# Interface preferences of a minibinder against a peptidase M15A domain

The target is a bacterial peptidase M15A C-terminal domain-containing protein.

Target sequence: MNKNTLIALSVVAAEAVVPLDAKEAASHFTIRELTHSATARRLGIDNTPPPQAVEAMYRLINDVLEPARIQYGSPIYVNSGYRCKALNKAVGGAERSYHLAGRAADLTTGSIEGNRRLYEILCTLPHRELILERGGIWIHVAW

Starting binder sequence: SHNWTEAQKRARLNEMFNAAFRQIRADLGAGDSIDSNEFVAAIKAFLRAEFPEDFEDIEGLLQ

Structure prediction before any mutation:
Amino acid sequence: MNKNTLIALSVVAAEAVVPLDAKEAASHFTIRELTHSATARRLGIDNTPPPQAVEAMYRLINDVLEPARIQYGSPIYVNSGYRCKALNKAVGGAERSYHLAGRAADLTTGSIEGNRRLYEILCTLPHRELILERGGIWIHVAW
Amino acid sequence: SHNWTEAQKRARLNEMFNAAFRQIRADLGAGDSIDSNEFVAAIKAFLRAEFPEDFEDIEGLLQ
Repeated sequence: MNKNTLIALSVVAAEAVVPLDAKEAASHFTIRELTHSATARRLGIDNTPPPQAVEAMYRLINDVLEPARIQYGSPIYVNSGYRCKALNKAVGGAERSYHLAGRAADLTTGSIEGNRRLYEILCTLPHRELILERGGIWIHVAW
Repeated sequence: SHNWTEAQKRARLNEMFNAAFRQIRADLGAGDSIDSNEFVAAIKAFLRAEFPEDFEDIEGLLQ
């Protein structure tokens, strides 16, 4: 049995354990998704997160967003995640927003009923803030 | 209907929101997001243009 065959078998056998190189493939959320902003691009704002915000976003994904996505069972879209100070000001965010720390996300499922169900799931997960916003068109969650 | 109950307003909002959301997603580039204040403004603009009579009845729910 050659090395390529053994490597392929190891990859298949590792599906029961999430390999490090498959971590992003097993997660439904990425740092890029949590930092990408059409507003920042339009205004020429650099929304690159500092390392501590990246760490906070990984905790948000691992402890809140991924467990919620698995329970919800359907796509969850991120409207907003990390905001640098300039972006937060531009969108009218609070001066002490958890978005500034990479600890918050604004989420939507694309339906009012889906958002209410996702809200109920998030109630059972770690959070310091959890708000069903503007008639239920998005959810704000923060750890 | 100008005398909808709160439940009827929410049901209609759900239908109209789904249509608006699909259009907003189609207009965004791959991997793009839209901040929440711009999201609600885009929803209102779409609903006002496409469902003006129904939107008048449910607009208050988006406050």

Every structure here is a prediction, and every binding outcome is computed from those structures rather than measured.

## Helices 1 and 3

The first candidate is N14E+L62Y. In the starting binder, N14 on helix 1 hydrogen-bonds to the backbone of target I112 and E113, while L62 on helix 3 rests against target I137. The candidate ranks far lower than the start. Y62 keeps the contact with I137, but E14 loses the backbone bonds and lies near the like charge of E113. The longer acidic side chain may fit this site poorly, although the tyrosine could share the cost.

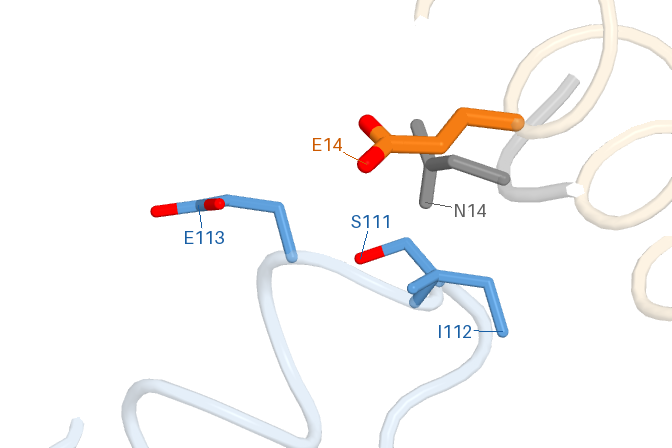
N14E beside target S111, I112 and E113, with the old side chain in gray, the new one in orange and target residues in blue. The close-ups each come from a single predicted structure, whose polar contacts are dashed; the description keeps to bonds found in a majority of the models.

F17Y+L62A changes the same leucine along with binder F17, which lies against target G110, S111, I112 and I137. The pair is predicted to be tolerated, and the start remains the working design. Y17 retains I112 and I137, A62 makes no lasting contact, and binder N14 loses its backbone bonds. New hydrogen bonds from binder N18 to target E113 and the I112 backbone may compensate.

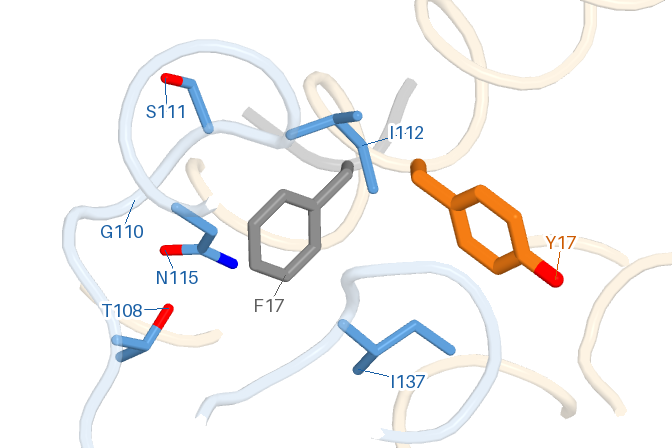
F17Y among target G110, S111, I112 and I137.

## The central loop and helix 2

D35E+V40L lengthens two side chains. Loop residue D35 hydrogen-bonds to target S37, T39 and S80 and touches V91, while V40 on helix 2 contacts target I137. Predicted affinity increases greatly, and this becomes the working design. E35 keeps the bonds to S37 and S80 and forms a salt bridge with target R83, and L40 spans target R134 and I137. Extra reach with unchanged chemistry is the likely benefit, though the two contributions cannot be separated.

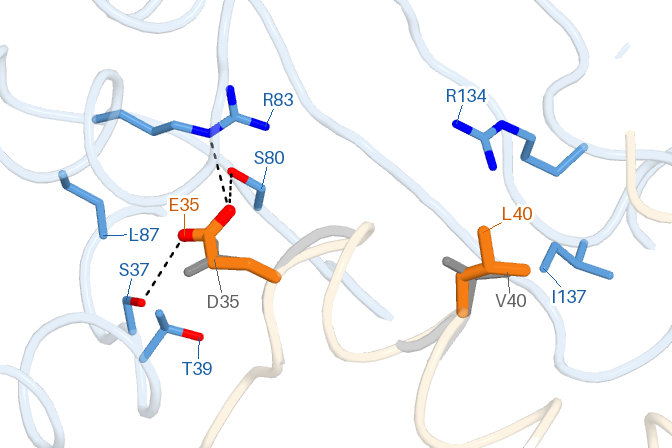
D35E+V40L with target S37, T39, S80, R83, R134 and I137.

In F17S+I34H+S36W, the loss of the F17 ring accompanies changes to I34, which only grazes target T39 and N79, and S36, which hydrogen-bonds to target D106 beside W138. The candidate ranks far worse than the working design. No reliable binding arrangement emerges, so there are no new contacts to interpret. Tryptophan may crowd the serine's site, but any of the mutations could be responsible.

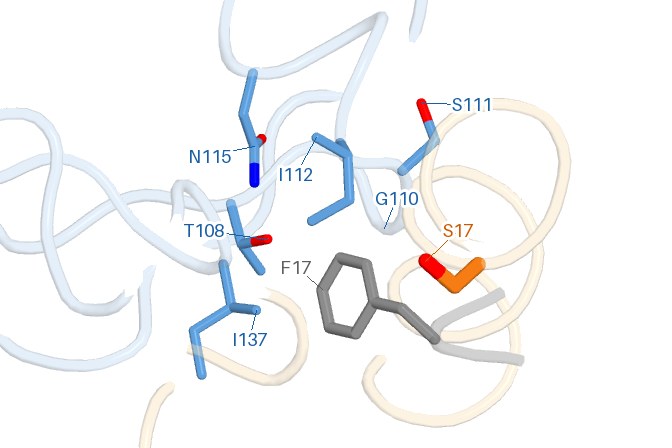
F17S laid onto the working design's pose, near target G110, S111, I112 and I137.

S36M+N37M+L62E replaces the same serine, its neighbor N37, which lightly touches target V91, and the leucine against target I137. The combination is predicted to be severely damaging, and the binder cannot be placed with confidence. Methionine cannot reproduce the serine's hydrogen bond to target D106, which is one plausible cause among three simultaneous changes.

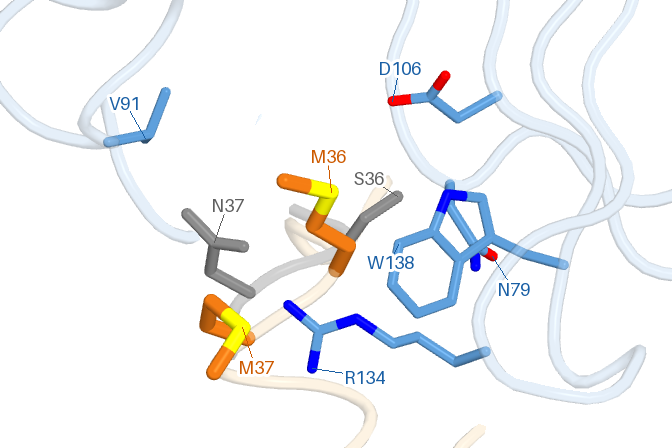
S36M+N37M with target N79, V91, D106, R134 and W138.

R10P+E35K+E38Q alters three charged positions. Binder R10 sits near the like charge of target R116, E35 pairs with target R83, and E38 pairs with target R42 while hydrogen-bonding to T39. Predicted affinity decreases sharply. The binder adopts a different pose, with P10 against target R134 and neither K35 nor Q38 steadily engaged. Removing the acids that face the target's arginines probably undermines the original pose, and proline may also disturb helix 1.

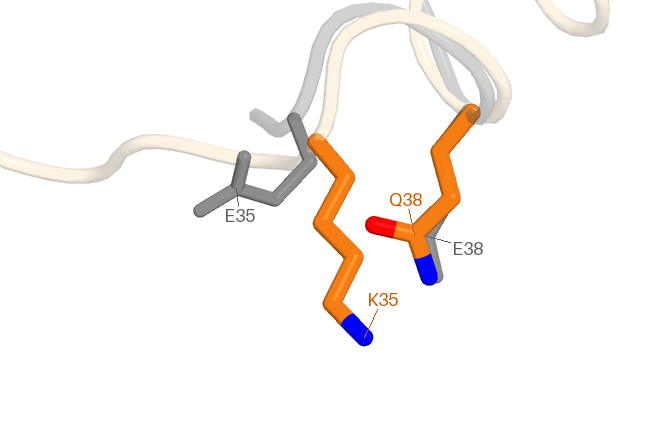
E35K+E38Q, with the earlier binder laid onto the candidate's pose.

## The helix 1 face and the adjoining loop

N14Y+L62Y puts aromatic rings in place of the asparagine bonded to the backbone of target I112 and E113 and the leucine on target I137. It ranks lower than the working design. Y14 touches I112 and E113 and hydrogen-bonds to target R116, but the backbone bonds disappear, and Y62 shifts to target R134 and G135. Binder L13 and F17 also lose contacts, suggesting that the added bulk changes how helix 1 sits.

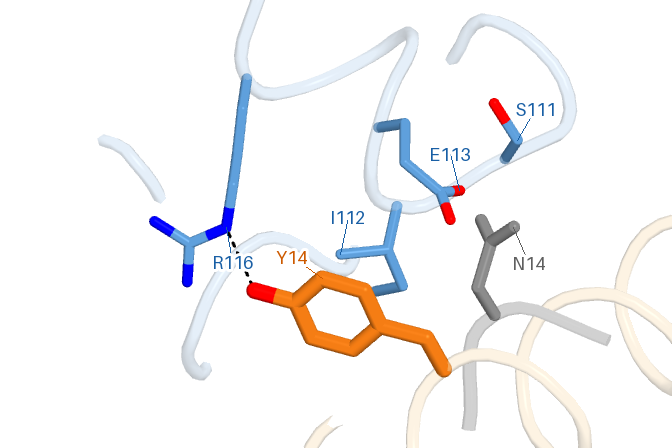
N14Y beside target I112, E113 and R116.

N14T+L61E changes that asparagine together with binder L61, which skims target R134 and G135. This candidate ranks worse. T14 touches I112 without the backbone bonds, E61 stays marginal, and binder N18 and S33 lose hydrogen bonds to target G110 and A38, respectively. Branched threonine may lack the geometry that suits position 14, although a cost from E61 remains possible.

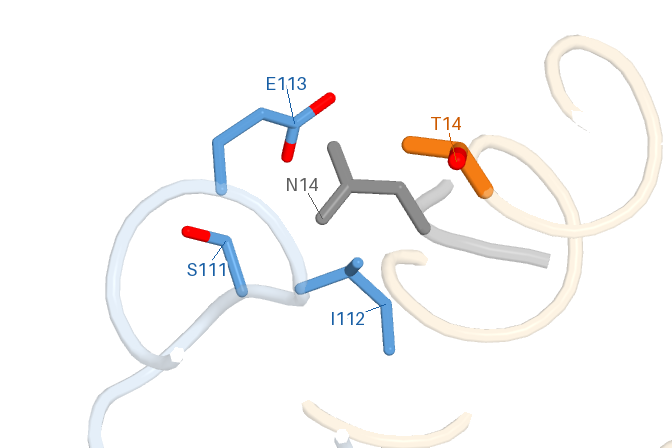
N14T beside target S111, I112 and E113.

I34H appears next on its own, at the loop position that makes only glancing contact with target T39 and N79. It ranks far lower, and no dependable complex is predicted. The sparse contacts do not explain this result; perhaps a nonpolar side chain here supports the loop's shape. This mutation alone could account for the outcome of F17S+I34H+S36W, which therefore says little about its other two changes.

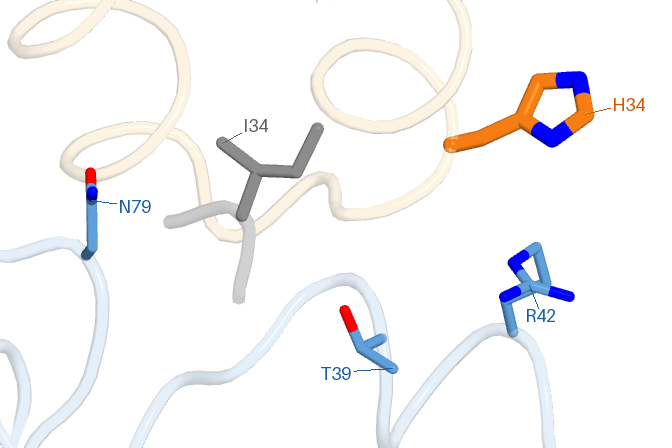
I34H laid onto the working design's pose, near target T39, R42 and N79.

F21I+L28Y+L62D replaces F21, whose ring contacts target Y77, T108 and G110, along with L28, which has no steady partner, and L62, which rests on target I137. A large decrease in predicted affinity follows. I21 retains only G110, Y28 reaches target A38, and D62 leaves I137. Isoleucine probably cannot cover the surface that the flat ring spans, though the other mutations may contribute.

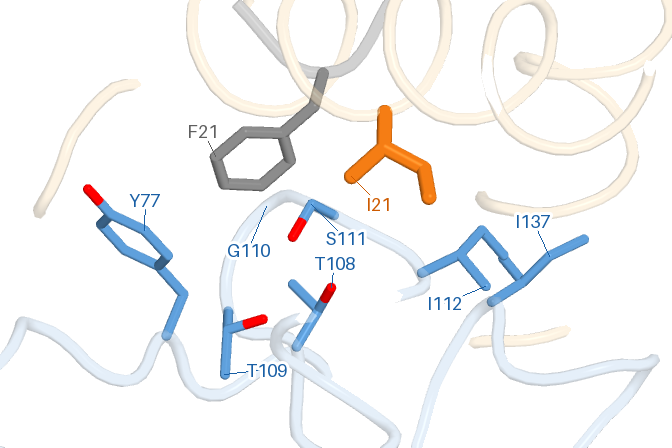
F21I with target Y77, T108, G110 and I137.

F21I+I34L combines the same ring replacement with a conservative change at the loop position near target T39 and N79. The pair is predicted to be damaging. I21 contacts target G110, S111 and I112 but again misses Y77 and T108, while L34 remains peripheral. The recurring loss suggests that packing toward Y77 and T108 matters.

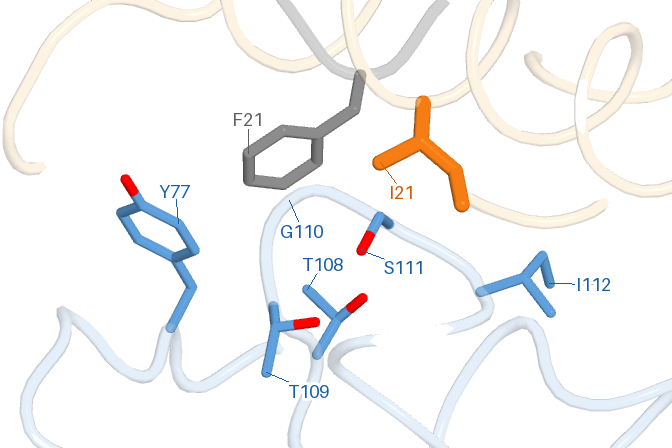
F21I with target Y77, T108, G110, S111 and I112.

F21L+E38K exchanges that ring for leucine and reverses the charge of the glutamate paired with target R42. The candidate ranks far worse and has no trustworthy pose. Lysine would be expected to repel R42, and leucine may cover less surface than phenylalanine, so both mutations are plausible causes.

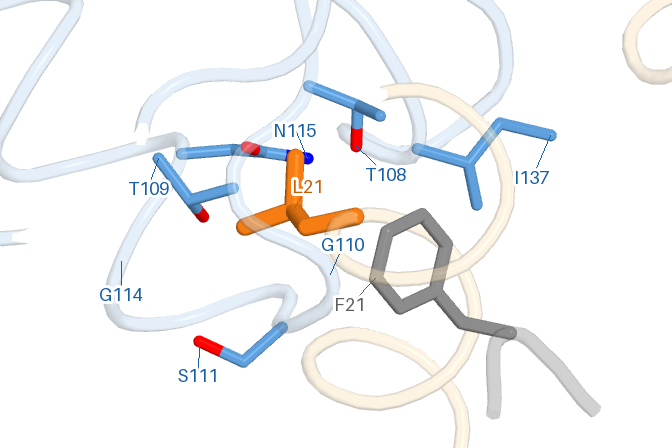
F21L laid onto the working design's pose, near target T108, G110, S111 and I137.

F17T+S33Q changes the ring lying on target G110, S111, I112 and I137, and a loop serine that bonds to the backbone of target H36 and A38 and touches N79. Predicted affinity is essentially unchanged, and the mutations are not carried forward. T17 keeps only I112, whereas Q33 lies along target H36, S37 and N79 and bonds to the backbone of A38 and N79. As with F17Y+L62A, binder N18 gains hydrogen bonds while N14 loses them. These gains may offset the reduced packing.

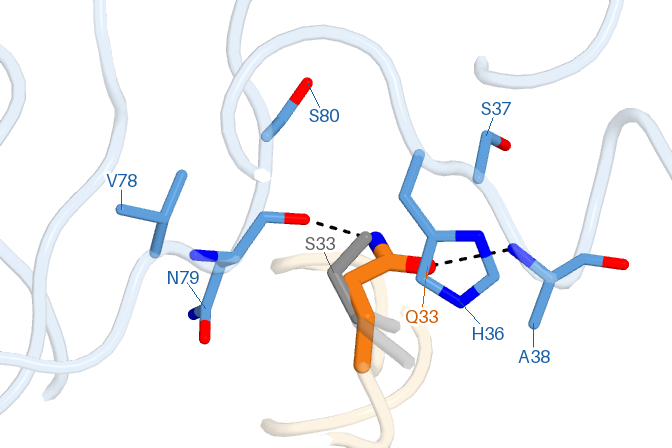
S33Q among target H36, S37, A38 and N79.

## The nonpolar patch and its charged rim

L13F+N37M+F39Y enlarges three binder residues: L13 on target I112, N37 at the edge of target V91, and F39 against target N79 and T108. It ranks lower than the working design. F13 keeps I112, M37 reaches target R134, and Y39 adds contact with target I137 and a hydrogen bond to T108. Binder E35 meanwhile loses its bond to target S37. The contacts offer no clear explanation, although crowding is possible.

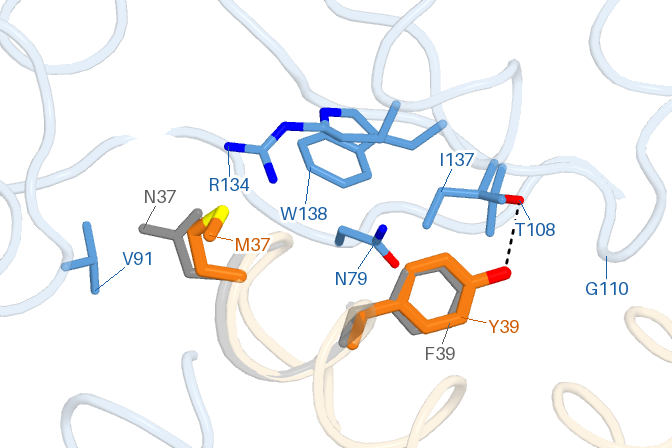
N37M+F39Y with target N79, V91, T108, R134 and I137.

D32E extends a loop acid that forms a salt bridge with target R41, hydrogen-bonds to H36 and touches A38. The mutation is predicted to be advantageous and joins the working design. E32 keeps only the salt bridge. Elsewhere, binder S36 gains a hydrogen bond to target N79, binder N18 and S33 lose bonds to the target backbone, and E35 comes near the like charge of target D106. The longer acid may let the loop settle more comfortably, but the contacts alone do not explain the gain.

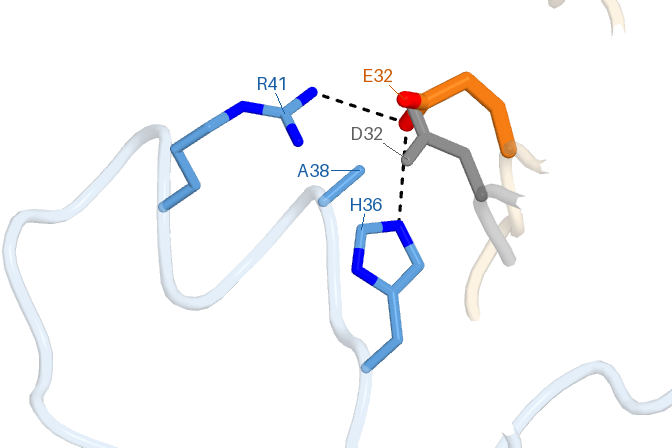
D32E beside target H36, A38 and R41.

N18I+F39M+I43V acts on both helices 1 and 2. In the working design, N18 now only brushes target G110, F39 contacts target T108, and I43 contacts target I137. The candidate ranks higher, and all three mutations are carried forward. I18 rests on target S111, M39 lies against target I137 and W138, and V43 has no persistent contact. Flexible methionine may conform well to this nonpolar patch, but no variant isolates its effect.

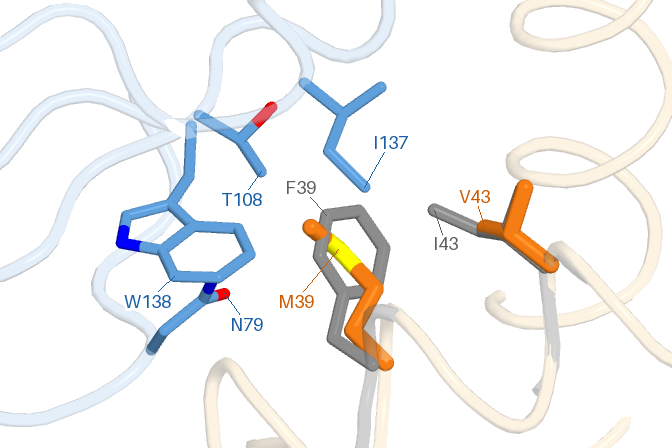
F39M+I43V with target N79, T108, I137 and W138.

E32R+E38A replaces the binder acids that form salt bridges with target R41 and R42. Predicted affinity decreases steeply, with no convincing placement of the binder. Neither new residue can pair with an arginine, and R32 would bring positive charge toward R41. Lost charge complementarity is the likely cause, consistent with the other candidates that remove E38.

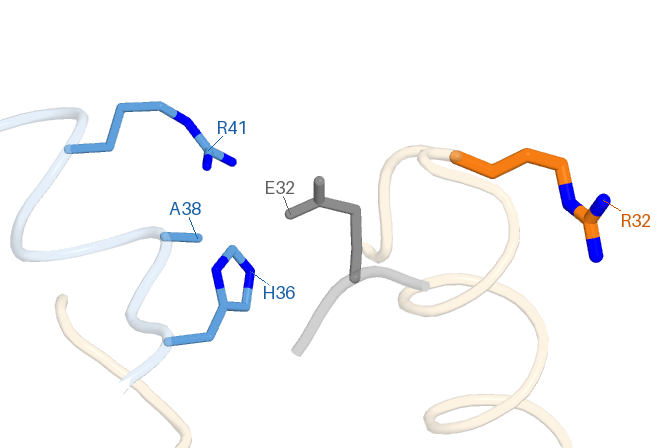
E32R laid onto the working design's pose, near target H36, A38 and R41.

## The target backbone at I112 and E113

N14D+A26V+I34L changes the asparagine bonded to the backbone of target I112 and E113, an alanine with no regular target contact, and the isoleucine just within reach of target N79. It ranks about level with the working design, which is retained. D14 preserves the backbone bonds and also touches target S111, while V26 and L34 add no contacts. Aspartate closely matches asparagine in shape, so geometry probably matters more than charge here. The tolerance of L34 also points to F21I as the likelier liability in F21I+I34L.

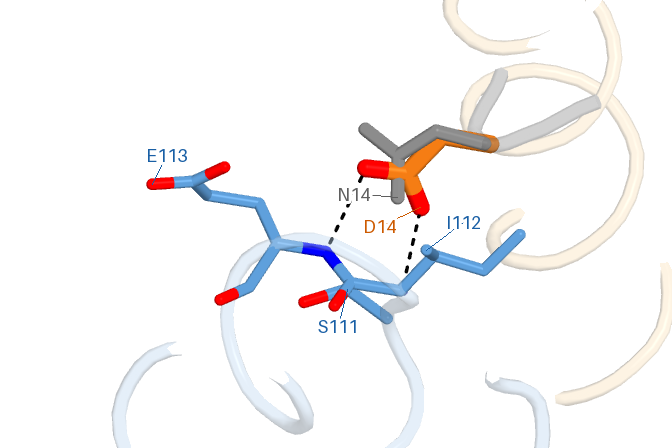
N14D beside target S111, I112 and E113.

A11R+N14D pairs the same change at the backbone-binding asparagine with one at binder A11, which does not steadily touch the target. The combination is predicted to be tolerated, with no clear gain, and is not adopted. R11 finds no partner, and D14 again bonds to the backbone of target I112 and E113. This supports the inference that a short hydrogen-bond acceptor suits position 14, whether neutral or charged.

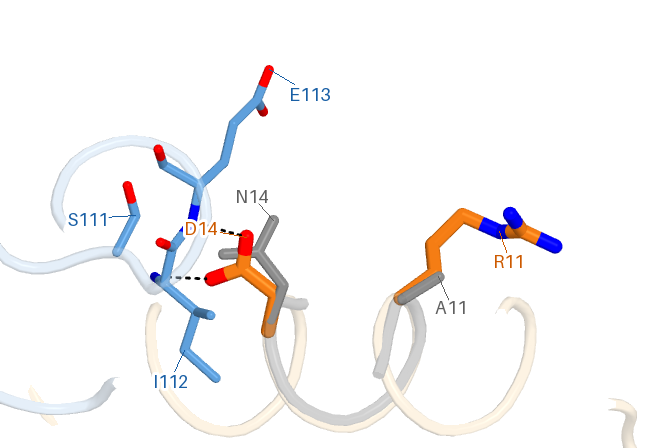
A11R+N14D with target S111, I112 and E113.

## The interface as a whole

The best design carries N18I+D32E+D35E+F39M+V40L+I43V and ranks far higher than the start.

Final binder sequence: SHNWTEAQKRARLNEMFIAAFRQIRADLGAGESIESNEMLAAVKAFLRAEFPEDFEDIEGLLQ

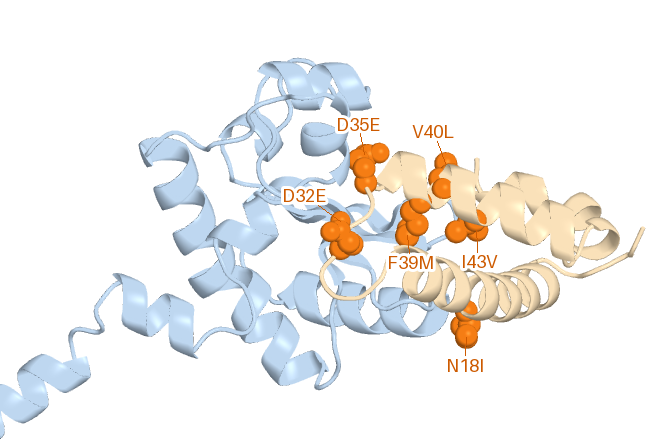
The final complex, with the target in pale blue, the binder in pale orange and side chains that differ from the start as orange spheres.

The predictions favor acids at binder positions 32, 35 and 38, facing target R41, R83 and R42, respectively. Glutamate is preferred to aspartate at 32, and probably at 35, where it arrives together with V40L. Every candidate that neutralizes or reverses these charges ranks far lower, although each carries more than one mutation.

Beside these charges, the favored binder presents a nonpolar surface. Phenylalanine at 21 covers target Y77, T108 and G110, while methionine at 39 and leucine at 40 meet target I137 and its neighbors W138 and R134. Small polar residues complete the interface: asparagine or aspartate at 14 for the backbone of target I112 and E113, and, on less direct evidence, serine at 36 for target D106. Binder positions 17, 33 and 62 allow some variation in the combinations examined.

The predictions argue most directly against histidine at binder position 34, where isoleucine or leucine is acceptable despite scant target contact. With less certainty, because the mutations come in groups, they also disfavor aliphatic replacements at 21, long or branched residues at 14, bulky residues at 36 and 37, and tyrosine or an acid at 62.